Nanobody designs against a heavy-metal-associated domain-containing protein from Alcaligenaceae

Target sequence: MNTYPQTLTWTVRNLNCSGCASRLLRLLNAQDGVIEARVEVDTKNVELDFDPRRSNPETLRHAIEAGGFAV

Starting nanobody, numbered sequentially along the chain: DVQLVESGGGLVQAGGSLGLSCAASGTISNIKMMGWYRQAPGKQREMVATSPRSGSALYADSAKGRFTISRDNAKNTVYLQMNSLKPEDTAVYYCNYFSAITADNEYDYWGQGTQVTVSS

Predicted complex (target, then binder):
Amino acid sequence: MNTYPQTLTWTVRNLNCSGCASRLLRLLNAQDGVIEARVEVDTKNVELDFDPRRSNPETLRHAIEAGGFAV
Amino acid sequence: DVQLVESGGGLVQAGGSLGLSCAASGTISNIKMMGWYRQAPGKQREMVATSPRSGSALYADSAKGRFTISRDNAKNTVYLQMNSLKPEDTAVYYCNYFSAITADNEYDYWGQGTQVTVSS
Repeated sequence: MNTYPQTLTWTVRNLNCSGCASRLLRLLNAQDGVIEARVEVDTKNVELDFDPRRSNPETLRHAIEAGGFAV
Repeated sequence: DVQLVESGGGLVQAGGSLGLSCAASGTISNIKMMGWYRQAPGKQREMVATSPRSGSALYADSAKGRFTISRDNAKNTVYLQMNSLKPEDTAVYYCNYFSAITADNEYDYWGQGTQVTVSS
């Protein structure tokens, strides 16, 4: 219900280096409600667990885009 | 008030290996990422390796295949195994813990650094 985490996955089209991936992880881990974030550079996939009482998919997607990443 | 302390640095010949470790002097809540950065004289500090709480670790291209980061979440300790060392790996190595409770309460903890010198 409203206290358990939900998981989101995106492909980030311009995720081309480990330094970029590290910056993306720091950005996501700083967002309100994000519990854990993971990235696989080879597949350009990012996955995160979040608290739906504190955040939502649209807000998190916008934060990724605001950081210069293409989802 | 919490300090990170690196150990394991030193002088090594090219091709050699070193293991670095980092421990906190106290408790840090909600550690999201642990990592290693380095800074050579006259250069900017750069990421070497970083480990999220779960999932794959990230490595700089210069470290990939030679360095391995690992972490012990129960002890809040991070390690860096460095193999096949090259003179260009010479730098001060810093551990970094990134803690975030909310968007407005994020903290970076940095160690004092440990010198790694690789002779040719």

All structures and binding outcomes here are computed predictions, not measurements.

Design 1. With S54N in CDR2, the nanobody is predicted to bind worse than the starting design. The serine hydrogen-bonds to target E36 and R38, both on a strand, while asparagine keeps only the bond to E36 and rests against that residue. Binder S56 also loses its bond to target E40, so the larger side chain may disturb this polar network. The starting design remains the running best.

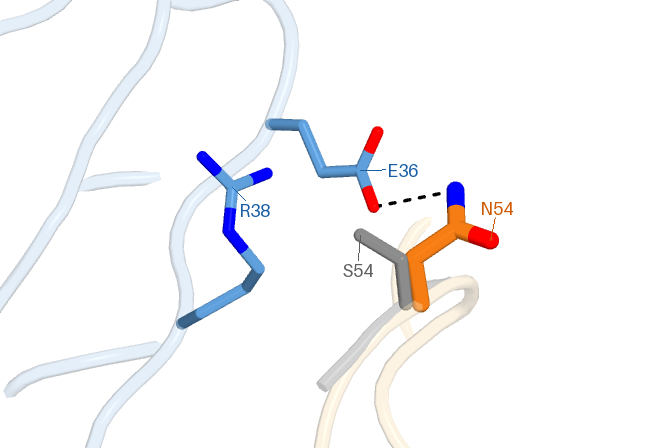
S54N beside target E36 and R38, with the old side chain gray, the new one orange and target residues blue. Here and below, any dashes link polar atoms that lie close in one sampled model; the text counts only contacts that most of the models share.

Design 2. K32D in CDR1 and R53K in CDR2 together reduce predicted binding, and no reliable complex emerges. In the running best, K32 lies against target N29 and hydrogen-bonds to the backbone of target V34, while R53 forms a salt bridge with target E36. Aspartate cannot donate that hydrogen bond, which is a plausible cause, but the two changes are not separated.

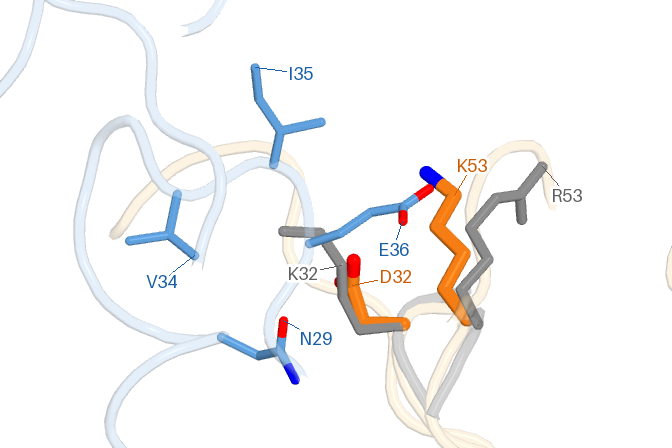
K32D and R53K laid onto the earlier pose, near target N29, V34 and E36.

Design 3. R53K, now paired with F98E in CDR3, is expected to hurt badly. The model cannot place this binder with confidence. The F98 ring ordinarily lies against target R26 and N29 on a helix. Glutamate might seem a natural partner for arginine, but it gives up that broad nonpolar surface. R53K may share the blame.

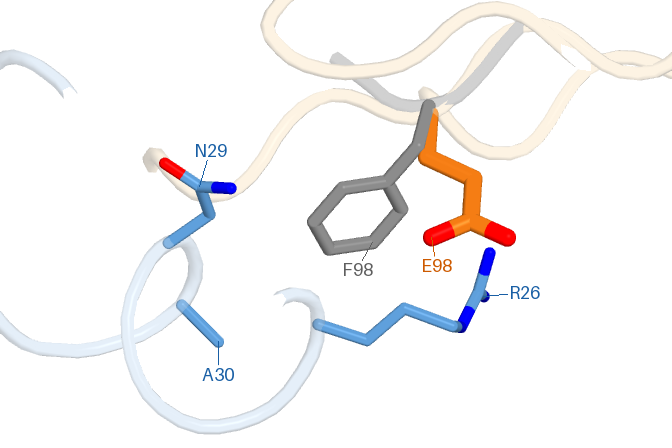
F98E laid onto the earlier pose, near target R26, N29 and A30.

Design 4. The combination of K32P and CDR3's A103L is inferior by the score, and the binder docks differently. Proline has no hydrogen-bond donor and makes no lasting contact in place of the lysine. A103 only grazes target A30 and D32, whereas L103 meets target G67 in the new arrangement. Either substitution could drive the move.

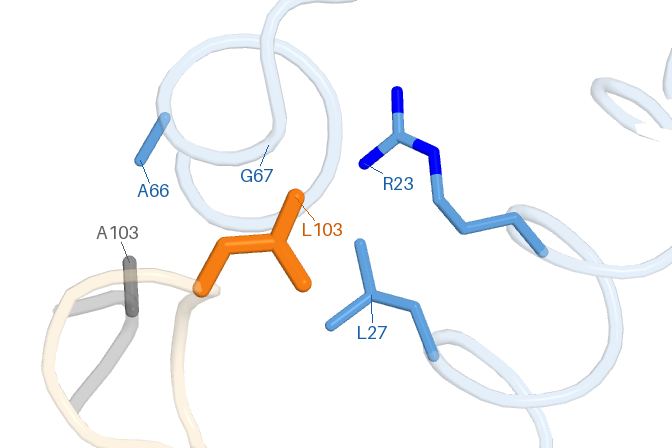
A103L near target R23, L27, A66 and G67, with the old binder laid onto the new pose.

Design 5. K32S with F98Y makes the modelled interaction much weaker, leaving the docking uncertain. Serine is probably too short to reach the target V34 backbone as lysine does, and tyrosine adds a hydroxyl to the ring beside target R26 and N29. Their separate costs are unknown.

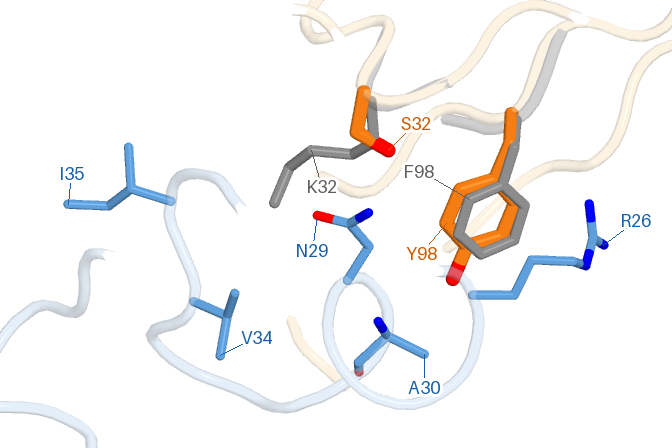
F98Y and K32S laid onto the earlier pose, near target R26, N29 and V34.

Design 6. M33L in CDR1 and T102N in CDR3 improve predicted binding. Leucine covers target L25 and R26 as methionine does, keeping a nonpolar group against the helix. N102 settles against target D32, a loop residue that threonine only brushes. Binder A100 gains contact with target A30, and the backbones of binder R53 and S54 now bond to target E36, although S54 loses its bond to target R38. Neither substitution can take sole credit, and both enter the new running best.

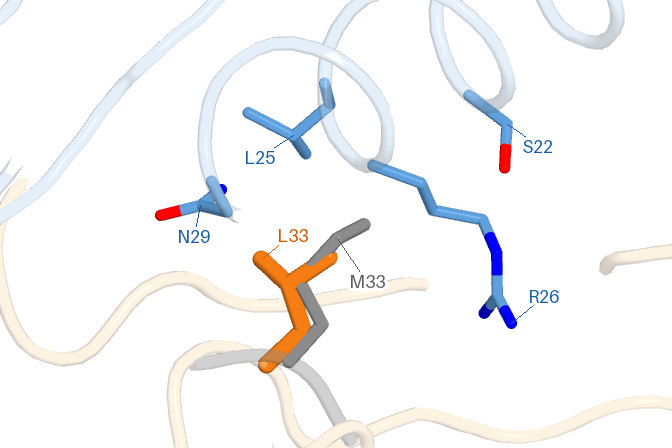
M33L among target S22, L25, R26 and N29.

Design 7. R53V leaves predicted binding essentially unchanged. In the running best, R53 bonds to target E36 through its backbone, and valine makes no consistent contact, which suggests that the arginine side chain is dispensable here. Binder K32 and S54 also lose hydrogen bonds, while binder N96 gains one to target R26. The contacts do not explain why the losses cost so little. R53 stays.

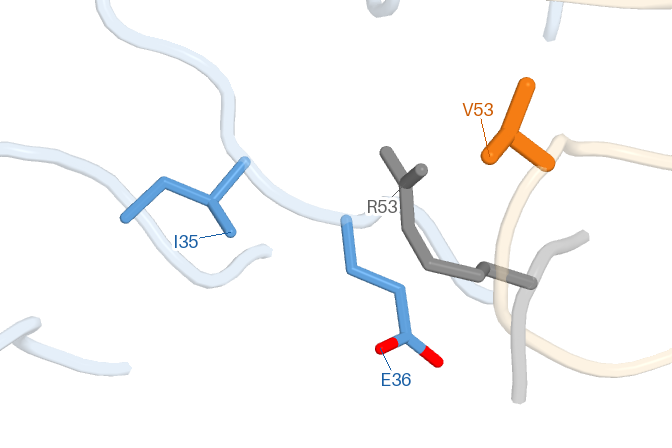
R53V beside target I35 and E36.

Design 8. The CDR2 pair S54T and S56N is expected neither to help nor to hurt. Threonine retains a hydroxyl and reproduces the serine's backbone and side-chain bonds to target E36. Position 56 only skims target E40 with either residue. With the contacts preserved, the neutral result is unsurprising, and the running best stands.

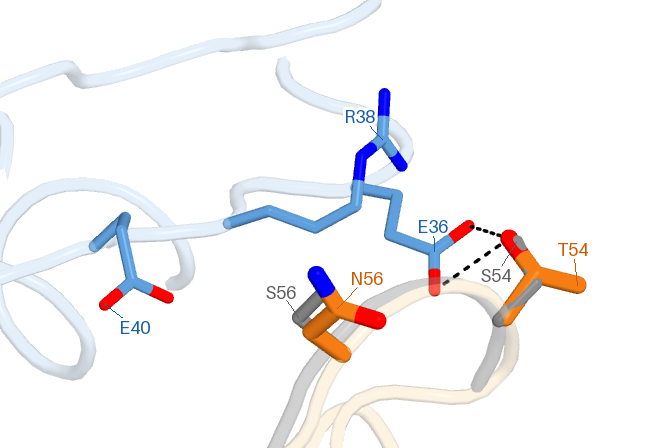
S54T and S56N near target E36, R38 and E40.

Design 9. Combining F98Y with D108E, both in CDR3, weakens the modelled interaction. Tyrosine still lies against target R26, and glutamate keeps the aspartate's salt bridge to it. Binder Y37 and N96 even add hydrogen bonds to that arginine, but binder A100 loses contact with target A30. The two slightly larger side chains may shift CDR3 against the helix, and the pair is dropped.

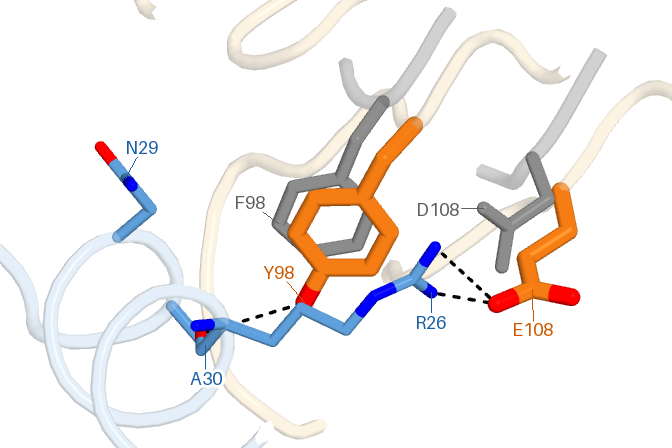
F98Y and D108E near target R26, N29 and A30.

Design 10. L33Q is predicted to bind far worse. Glutamine still touches target L25 and adds hydrogen bonds to target S22 and the backbone of target R26, but it gives up the leucine's nonpolar contact with R26. Neighbouring binder K32 loses its bonds to the target N29 and V34 backbones. Since methionine and leucine both fit here, the likely lesson is that new hydrogen bonds do not repay the burial of a polar amide on this patch.

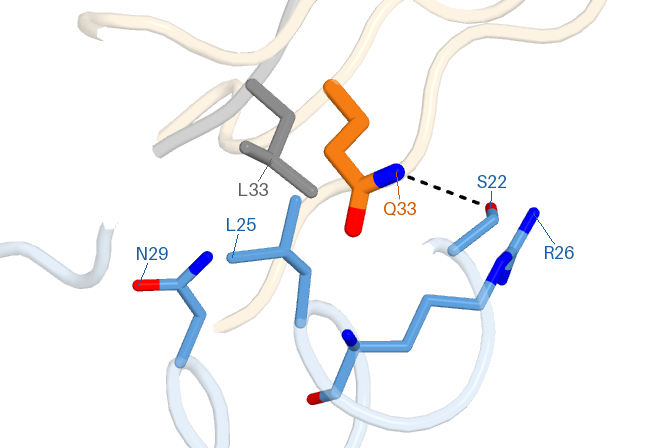
L33Q among target S22, L25, R26 and N29.

Design 11. A103P and E106A in CDR3 give a design that is superior by the score. A103 makes a backbone-to-backbone hydrogen bond with target A30, which proline trades for close contact with target A30 and Q31, where the helix ends. Binder F98 also gains contact with target A30, while position 106 remains marginal. Proline may stiffen the loop in a useful shape, though removing the glutamate could contribute too. This becomes the running best.

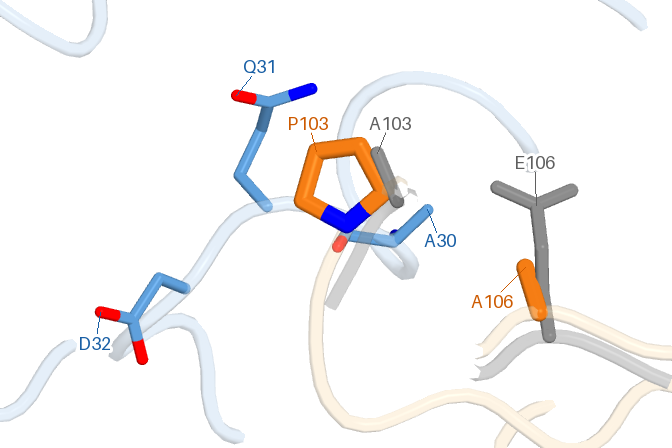
A103P and E106A near target A30, Q31 and D32.

Design 12. Predicted binding is reduced by N102V. Asparagine sits against target D32, whereas valine finds no regular partner. In CDR2, binder P52 loses contact with target E36 and R38, and binder S54 loses a bond to that glutamate. An amide probably suits the acidic loop residue better than a branched hydrocarbon does, so N102 is retained.

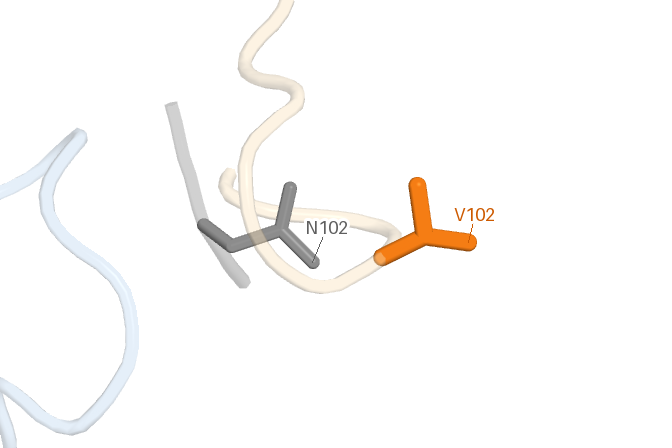
N102V, with the old binder laid onto the new pose and no target residue close enough to draw.

Design 13. With K32S and F98L, the modelled interaction gets much weaker and no dependable docking is found. In the running best, K32 bonds to the target N29 and V34 backbones, and F98 spans target R26 and A30. Serine lacks the reach of one and leucine the flat ring of the other, so two supports may fail at once.

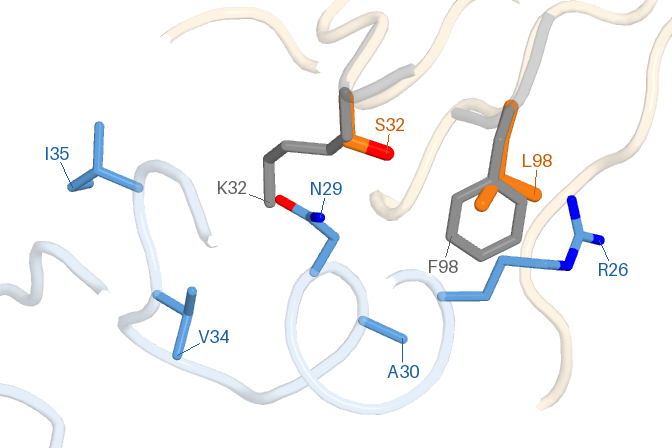
K32S and F98L laid onto the earlier pose, near target R26, N29, A30 and V34.

Design 14. F98Q plus N102I is far inferior by the score, again without a trustworthy complex. The pair puts a polar side chain where the ring covers target R26 and A30, and a nonpolar one beside target D32. Design 12 suggests that isoleucine carries some cost, and losing the ring may add to it.

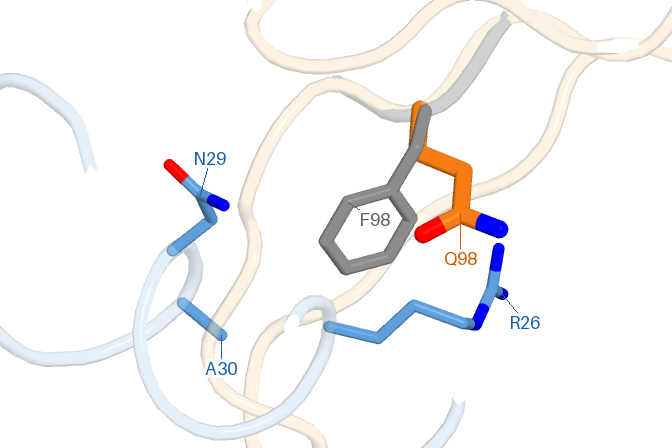
F98Q laid onto the earlier pose, near target R26, N29 and A30.

Design 15. S54N with S56A makes no real difference to predicted binding. Asparagine keeps both kinds of hydrogen bond to target E36, and alanine gives up only a glancing contact with target E40. S54N may be tolerated now, unlike in design 1, because the running best has no bond from S54 to target R38 left to lose. Neither substitution is adopted.

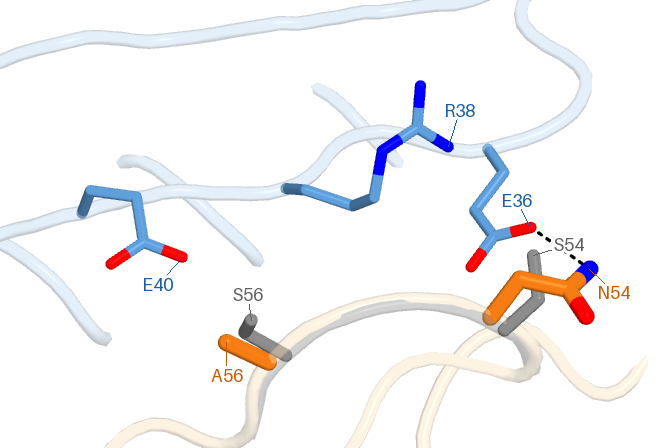
S54N and S56A near target E36, R38 and E40.

Design 16. K32L alone is expected to hurt severely, and the binder's placement becomes uncertain. Leucine offers nonpolar bulk but no amino group to bond with the target N29 and V34 backbones. This isolates the importance of the lysine, and could account for much of the predicted loss in the earlier pairs that replace it.

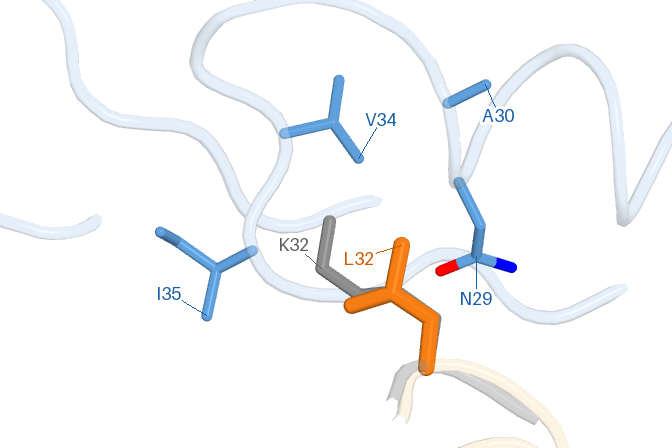
K32L laid onto the earlier pose, near target N29, A30, V34 and I35.

Design 17. P52T in CDR2 strengthens the modelled interaction. Proline rests against target E36 and R38, while threonine stays against E36 and also hydrogen-bonds to it. Binder S56 now meets target R38 and binder L58 reaches target L25, though the binder R53 backbone loses its bond to target E36. A hydroxyl facing the carboxylate, perhaps with a freer backbone, plausibly explains the gain. The substitution is kept.

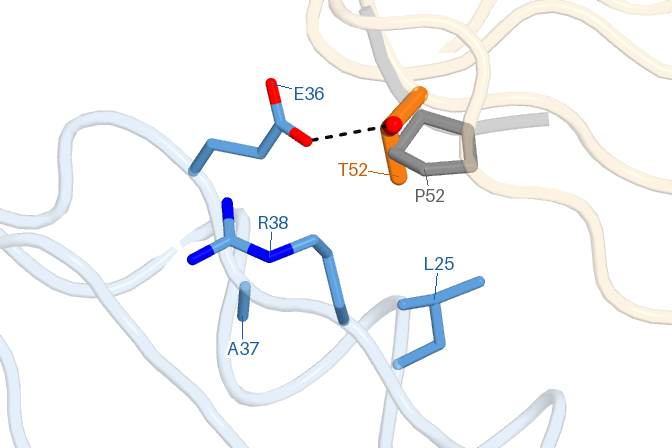
P52T near target L25, E36, A37 and R38.

Design 17 is the best overall, carrying M33L, P52T, T102N, A103P and E106A. It is predicted to bind far better than the starting nanobody, with a confidently modelled interface.

Final sequence: DVQLVESGGGLVQAGGSLGLSCAASGTISNIKLMGWYRQAPGKQREMVATSTRSGSALYADSAKGRFTISRDNAKNTVYLQMNSLKPEDTAVYYCNYFSAINPDNAYDYWGQGTQVTVSS

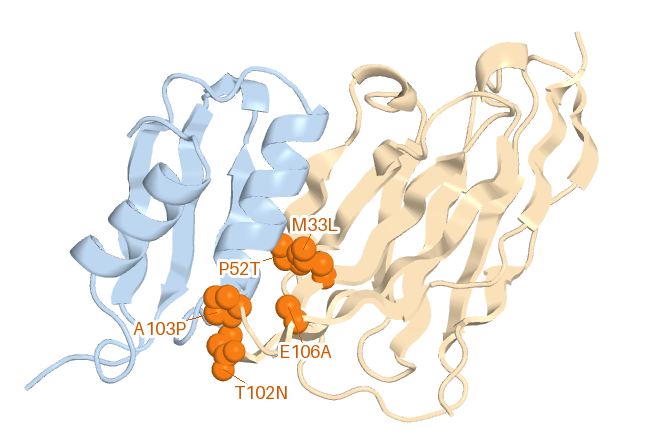
The final complex, with the target pale blue, the binder pale orange and side chains that differ from the start as orange spheres.

The predictions favor a binder that covers the target helix from S18 to A30 with largely nonpolar side chains. Binder L33 lies over target L25, R26 and N29, with M47, T50 and L58 extending the cover. Binder F98 rests against target R26, which also forms a salt bridge with binder D108. Every design that replaces F98 fares worse in prediction, though each carries a second substitution.

Around the helix, the predictions favor well-placed polar groups: lysine at binder 32 for the target N29 and V34 backbones, asparagine at binder 102 beside target D32, and small hydrogen-bond donors at binder 52 and 54 for target E36. Proline at binder 103 fits against target Q31, although it is tested only alongside E106A. Binder 53 and 56 appear more forgiving. The changes to avoid are replacing K32, putting a polar amide at 33, putting a branched nonpolar residue at 102 and, probably, giving up the phenylalanine at 98.